Q: What are the two sequences?

A: The target is the aspartate carbamoyltransferase catalytic chain from Burkholderiaceae, possibly just one domain of it: MASNMKLFRATQQTLLREAMSQLEMTREEFAARLSVSRRTLDKWLLPSESSDFRALPEMGRAYIQEILTWHSVDSSASNR

The starting binder is an antibody Fv: VH: EVQLQQSGPGLVKPSQTLSLTCAISGDSITNFDYSWNWIRQSPSRGLEWLGRTEYDFFPNNDYAVSVKSRITINPDTSKNQFSLQLNSVTPEDTAVYYCARTDYDSDSDYYSEHLAVWGQGTMVTVSS VL: QAVVTQPASVSGSPGQSITISCTGTSSDVRYLDYVSWYQQHPGKAPKLIIYEVSKRPSGISYRFSGSKSGNTASLTISGLQAEDEANYYCSSGRFKLSFGGGTKVTVL

Predicted starting complex, target first:
Amino acid sequence: MASNMKLFRATQQTLLREAMSQLEMTREEFAARLSVSRRTLDKWLLPSESSDFRALPEMGRAYIQEILTWHSVDSSASNR
Amino acid sequence: EVQLQQSGPGLVKPSQTLSLTCAISGDSITNFDYSWNWIRQSPSRGLEWLGRTEYDFFPNNDYAVSVKSRITINPDTSKNQFSLQLNSVTPEDTAVYYCARTDYDSDSDYYSEHLAVWGQGTMVTVSS
Amino acid sequence: QAVVTQPASVSGSPGQSITISCTGTSSDVRYLDYVSWYQQHPGKAPKLIIYEVSKRPSGISYRFSGSKSGNTASLTISGLQAEDEANYYCSSGRFKLSFGGGTKVTVL
Repeated sequence: MASNMKLFRATQQTLLREAMSQLEMTREEFAARLSVSRRTLDKWLLPSESSDFRALPEMGRAYIQEILTWHSVDSSASNR
Repeated sequence: EVQLQQSGPGLVKPSQTLSLTCAISGDSITNFDYSWNWIRQSPSRGLEWLGRTEYDFFPNNDYAVSVKSRITINPDTSKNQFSLQLNSVTPEDTAVYYCARTDYDSDSDYYSEHLAVWGQGTMVTVSS
Repeated sequence: QAVVTQPASVSGSPGQSITISCTGTSSDVRYLDYVSWYQQHPGKAPKLIIYEVSKRPSGISYRFSGSKSGNTASLTISGLQAEDEANYYCSSGRFKLSFGGGTKVTVL
């Protein structure tokens, strides 16, 4: 299954916002999908210069990219 | 009705470690909606937020800059409690210590910390 | 980390309205978008009465209201009652909290 190559080079904030948009999820729904608190998601969305900024771990980025990959495959199948 | 019950010694010698525990009833430390905080209050410093822990796939602890080199907050999911350890205490660490849980407004577009449920407080004196 | 200041004391007569200020000392006023207010009676833990500037938790009297203008957040207590005599603390910051020095409210 190929990853979404356009998002591979995105900032973490762009990746997160795009993921929520593609999955049609609120922040609350997306945080639950990732098994993280709303606090963690909100800190990931902050500008990187914020004192509350939290870097998205590599495993978290990979997980989100995998979710988006399977969503793309599933959406194509559902459009039958 | 969530309740927070604190325990721990009220007297600690200088240079030692202050250790307190907060037991949770009526809620679970594994609830993603909440964070679990320690605060202290003294006449000289007033109310000071010390730090927090939370249940999360990517655990986050936040600590106040003033204590971050000396503080550890640990959850214990099996006992449904969380602890405070403050190393290398001095008489300036004498205070009433509180544990507290946030409240969550699920309708808010933005999250912020606000401390809705408090423990009873533990007076800790640091003295020789 | 935002630092806020409060007056040391405020007094009023029963039935009056009083206002307690919480003034930021930082140039970034956005830290005041998350102001909370706590009431503390002697010997008791603080109690949350206002969060996110103006929201009241369930069970908090309508007599308590909060607002913000510029670099100052305010707590207003209307219909002042004897039980309102307590210390009041504001807090600022979204994730790392900073408390004001507290304001003693005296009911005359």

Q: Where does it sit?

A: The site includes helical residues R38, R39, T40, D42, K43 and W44, the loop from S35 to S37, and another loop bearing D52 and R54. Target residues have no prefix, while H: and L: mark the binder's heavy and light chains, each numbered sequentially. All structures and outcomes here come from computation, not from experiment.

Q: What do H:N60V and L:F95Y do together? H:N60, in CDR-H2, rests against R54, and L:F95, in CDR-L3, against R39, K43 and D52.

A: The mutant ranks lower than the starting design, which remains the running best. Its position on the target is uncertain, so no new contacts can be read, and either substitution could be responsible.

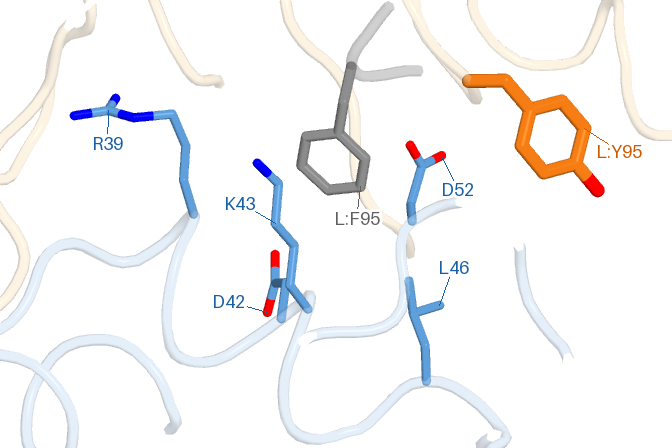
L:F95Y is laid onto the earlier pose near R39, K43 and D52, with the old side chain gray, the new one orange and target residues blue. In every panel, a dashed line is a polar contact in that particular model; the text follows the consensus of the predictions, so the two can differ.

Q: What about H:Y34R with H:Y104V? H:Y34, in CDR-H1, has a backbone hydrogen bond to R39, and H:Y104, in CDR-H3, lies against R38.

A: The pair is predicted to be harmless, but is not kept. Neither new residue holds a steady contact. Elsewhere, H:F58 gains a backbone hydrogen bond to R54, while H:D62 loses its salt bridge there. Both tyrosines seem dispensable in this design.

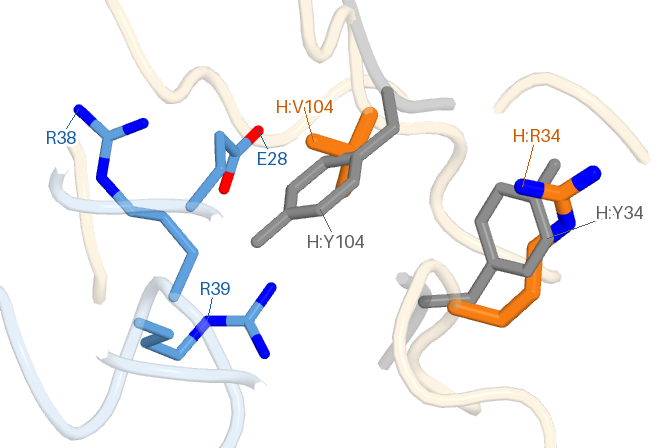
H:Y104V and H:Y34R are shown with E28, R38 and R39.

Q: H:S35 in CDR-H1 contacts R39, and L:Y31 in CDR-L1 grazes S51. How do H:S35F and L:Y31Q fare?

A: Predicted affinity is lower, and no reliable arrangement emerges. Phenylalanine may crowd the space beside R39, though the light-chain substitution could also contribute.

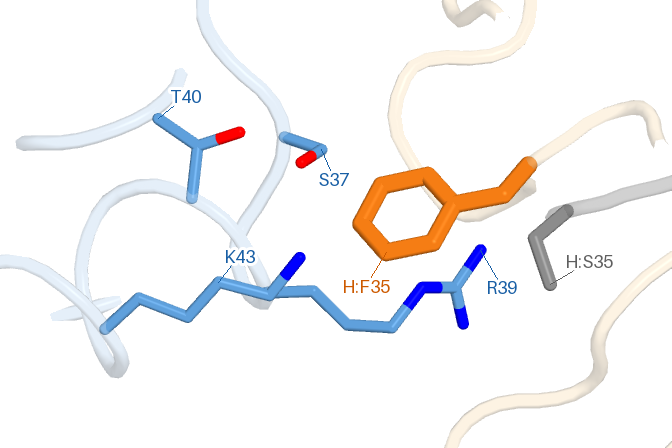
H:S35F is shown with S37, R39, T40 and K43.

Q: And H:F32W with H:Y104D? H:F32, in CDR-H1, leans on S35 and has a backbone hydrogen bond to R39; H:Y104 meets R38.

A: This is a predicted loss, with the binding geometry unresolved. Since valine is tolerated at H:104 in another pairing, the larger ring at H:32 is a suspect, but so is the new charge.

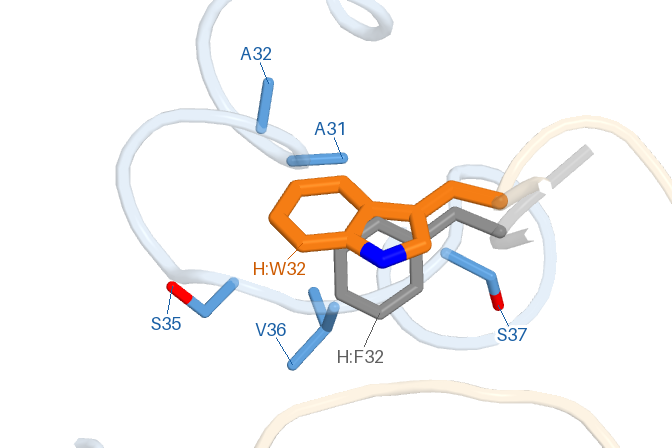
H:F32W is shown with S35, V36 and S37.

Q: In CDR-H3, H:Y111 lies against R38 and R39 and hydrogen-bonds to R39 and, by its backbone, D42. H:E113 forms a salt bridge with R39. What follows from H:Y111G and H:E113Y?

A: They are predicted to destabilize the complex, and the mutant cannot be placed with confidence. Removing a negative partner of R39 is a plausible cause, and glycine may also loosen the loop.

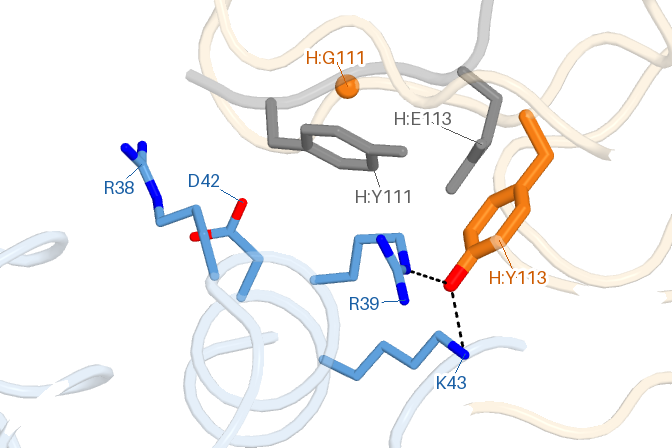
H:E113Y and H:Y111G are shown with R38, R39, D42 and K43.

Q: H:R52 in CDR-H2 sits near the similarly charged K43, and H:S108 in CDR-H3 brushes R38. What about H:R52K with H:S108R?

A: The predicted ranking is about level, so the running best stands. The lysine has no lasting contact, the new arginine still only brushes R38, and H:Y104 picks up R39. Both positions are probably peripheral here.

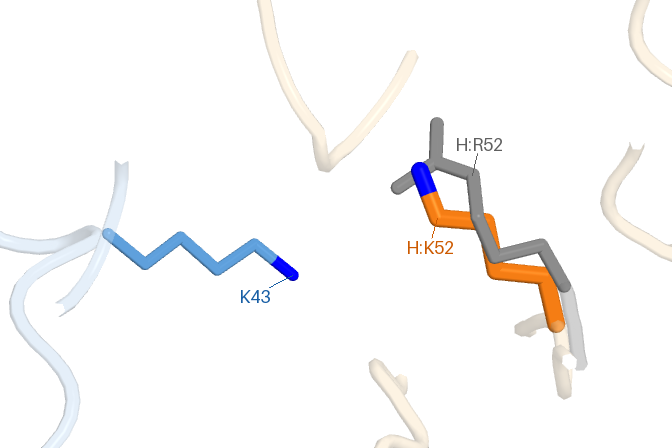
H:R52K is shown with K43.

Q: How does H:S35Q combine with H:Y111R? The serine touches R39, and the tyrosine engages R38, R39 and D42.

A: The combination is predicted to be harmful, leaving no dependable model of the contacts. Arginine may be repelled by R38 and R39. This is also another losing mutant that enlarges H:S35, consistent with limited room there.

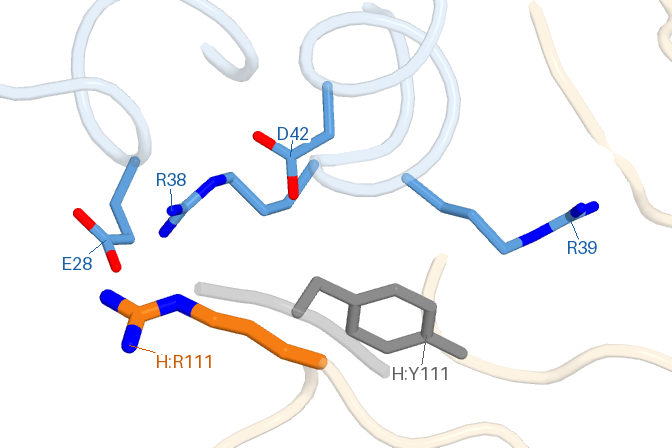
H:Y111R is shown with E28, R38, R39 and D42.

Q: In CDR-H2, H:F57 contacts S35, including a hydrogen bond between backbones, and H:N60 touches R54. What do H:F57W and H:N60H bring?

A: They bring a large predicted gain, and both are carried forward in the new running best. The tryptophan lies against L34, V36, W44 and G60 and hydrogen-bonds to the L34 backbone, taking over V36 and W44 from H:F58. Histidine keeps the R54 contact, and H:D56 gains a salt bridge with R39.

The indole probably suits this patch because it offers both a broad nonpolar face and a hydrogen-bond donor. Its share cannot be separated from the histidine's, however.

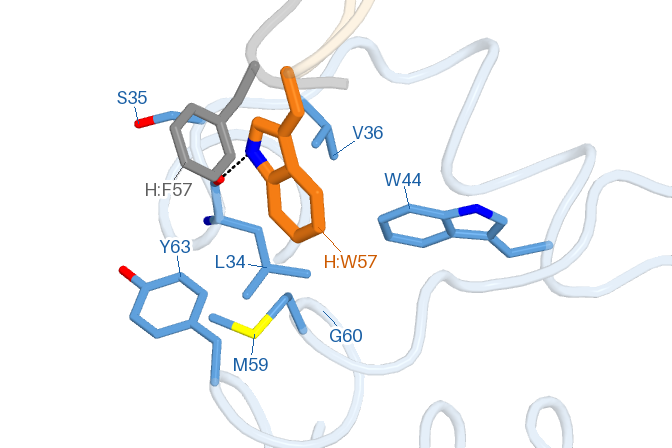
H:F57W is shown with L34, V36, W44 and G60.

Q: H:F32 now spans S35, V36 and S37 and keeps its bond to R39, while L:F95 meets R39, K43 and D52. What happens with H:F32I and L:F95R?

A: The mutant ranks far below the running best, and its placement is unclear. Two aromatic surfaces go at once, and arginine would add positive charge near R39 and K43; either could matter.

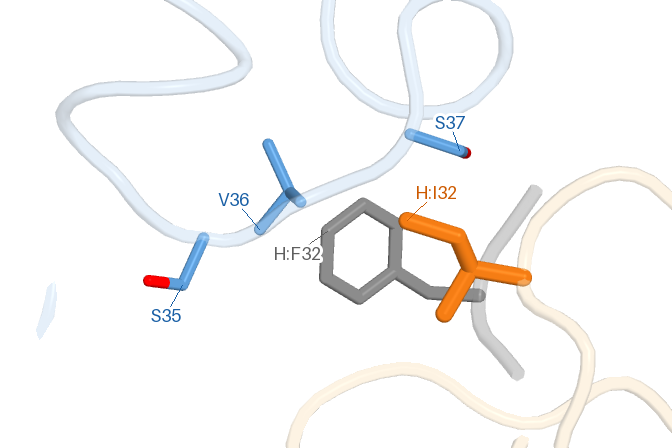
H:F32I is shown with S35, V36 and S37.

Q: What of H:D56H with L:K96R? H:D56, in CDR-H2, contacts V36, hydrogen-bonds to S37 and T40, and pairs with R39. L:K96, in CDR-L3, pairs with D52 and hydrogen-bonds to the S51 backbone.

A: Predicted affinity is much lower, with no trustworthy structure. Arginine preserves the lysine's charge, so suspicion falls more on histidine, which is unlikely to reproduce the compact carboxylate's network.

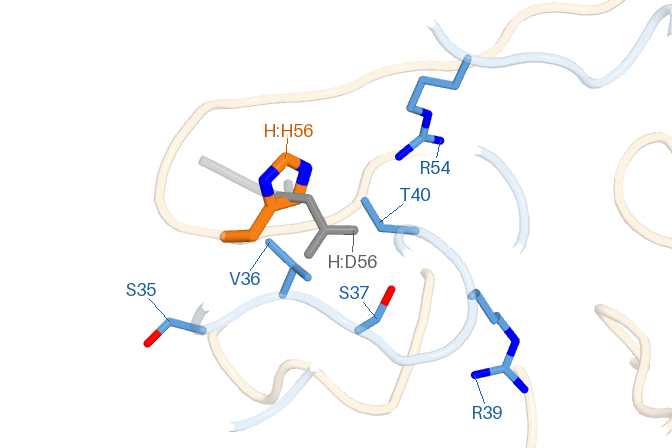
H:D56H is shown with S37, R39, T40 and R54.

Q: H:E54 in CDR-H2 makes salt bridges with R39 and R54, and L:R94 in CDR-L3 makes one with D42. How do H:E54Y and L:R94A turn out?

A: They are predicted to destabilize the complex greatly. The new contacts are unknown, but both substitutions remove a charge matched to the target, which likely explains the drop.

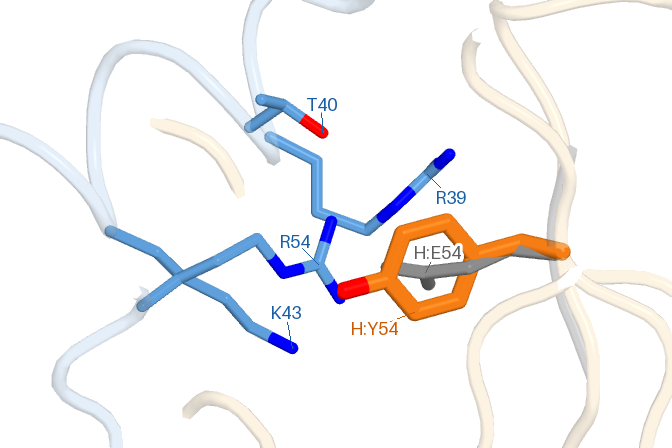
H:E54Y is laid onto the earlier pose near R39, K43 and R54.

Q: And H:H60E with H:S108Y? The histidine rests on R54, and the serine skims R38.

A: The result is a large predicted loss, without a settled pose. Glutamate might seem a natural partner for R54, so charge matching alone does not explain it. The tyrosine may share the blame.

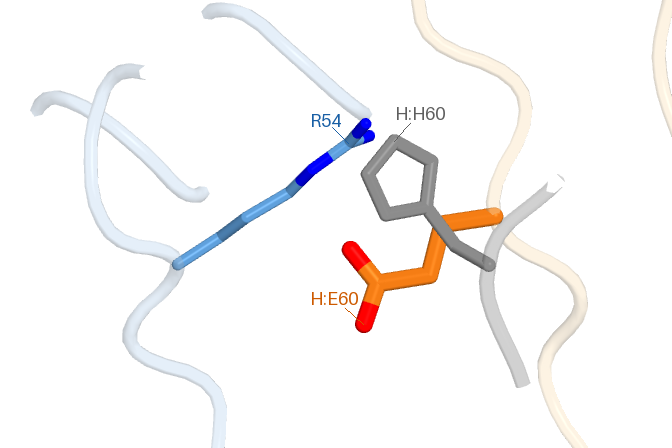
H:H60E is shown with R54.

Q: What about H:D56L with H:Y110F? The aspartate engages V36, S37, R39 and T40, and the CDR-H3 tyrosine contacts R27.

A: This mutant ranks far lower and has no well-defined orientation. Leucine is close to aspartate in size but cannot accept its hydrogen bonds, which probably matters more than the missing tyrosine hydroxyl.

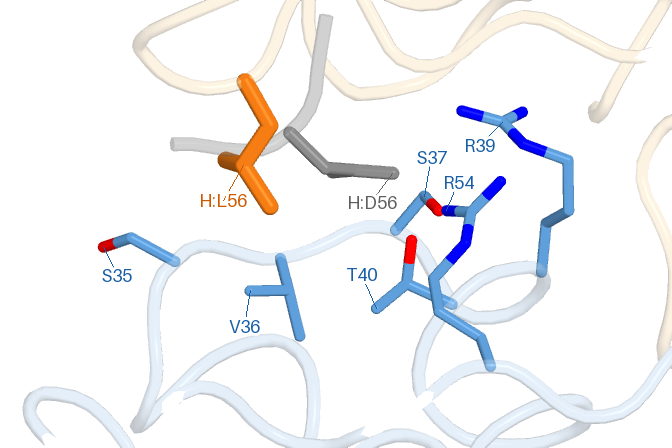
H:D56L is laid onto the earlier pose near S37, R39 and T40.

Q: What do H:D56P and H:Y111P do? H:D56 has that same network, and H:Y111 lies against R38, R39 and D42, with a backbone hydrogen bond to D42.

A: They are predicted to be very harmful, and the interface is undetermined. Proline removes the carboxylate and a backbone donor in each loop may be lost, along with some flexibility.

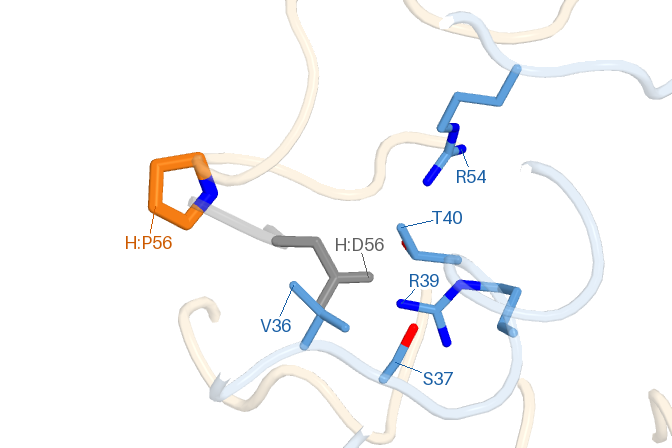
H:D56P is laid onto the earlier pose near S37, R39 and T40.

Q: In CDR-H3, H:T102 has no persistent target contact, while H:Y111 touches R38, R39 and D42. What is the effect of H:T102S with H:Y111S?

A: The pair is predicted to be helpful and is kept. Both serines make only faint contact, H:S102 with R39 and H:S111 with R38 and D42. H:Y104 now lies against R39 and hydrogen-bonds to D42 rather than E28, and H:D33 gains a backbone hydrogen bond to R39. H:D56 loses its salt bridge with R39, and H:E54 its packing there.

The smaller side chains may let H:Y104 settle into the vacated space. The earlier losses involving H:111 therefore need not reflect a requirement for tyrosine; they could come from the particular replacements or their partner substitutions.

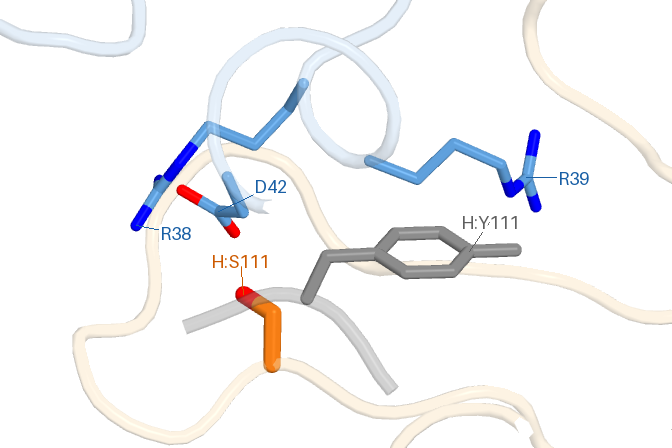
H:Y111S is shown with R38, R39 and D42.

Q: Which design is best overall?

A: The one carrying H:F57W, H:N60H, H:T102S and H:Y111S. It ranks far higher than the start, with a moderately confident predicted interface: VH: EVQLQQSGPGLVKPSQTLSLTCAISGDSITNFDYSWNWIRQSPSRGLEWLGRTEYDWFPHNDYAVSVKSRITINPDTSKNQFSLQLNSVTPEDTAVYYCARSDYDSDSDYSSEHLAVWGQGTMVTVSS VL: QAVVTQPASVSGSPGQSITISCTGTSSDVRYLDYVSWYQQHPGKAPKLIIYEVSKRPSGISYRFSGSKSGNTASLTISGLQAEDEANYYCSSGRFKLSFGGGTKVTVL

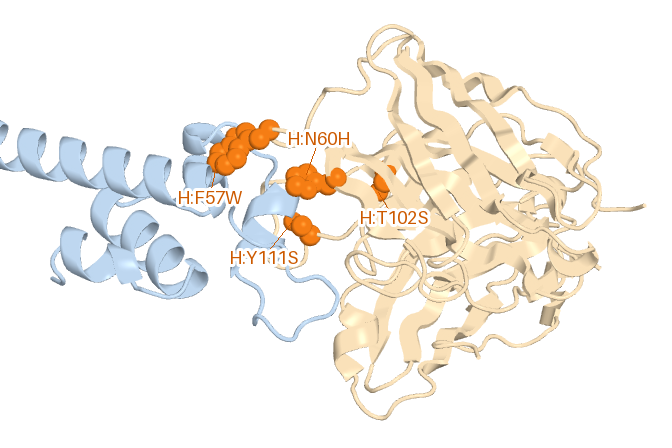
The whole final complex is shown with the target pale blue, the binder pale orange and the side chains that differ from the start as orange spheres.

Q: What does this target want from a binder?

A: The predictions favor a large aromatic at H:57, where tryptophan covers L34, V36, W44, P57, M59, G60 and Y63, accompanied by histidine at H:60 against R54. They favor aspartate at H:56 for hydrogen bonds to S37 and T40, since every mutant replacing it ranks far lower.

Complementary charges surround that core: H:E54, H:D62 and H:E113 serve R39, K43 and R54 between them, while L:R94 and L:K96 meet D42 and D52. Phenylalanines at H:32 and L:95 add packing, and serines at H:102 and H:111 go with H:Y104 reaching R38, R39 and D42.

The predictions argue against removing those charges or the two phenylalanines, enlarging H:S35, or placing proline in the contacting loops. Because the substitutions come in pairs, each single-position preference remains an inference.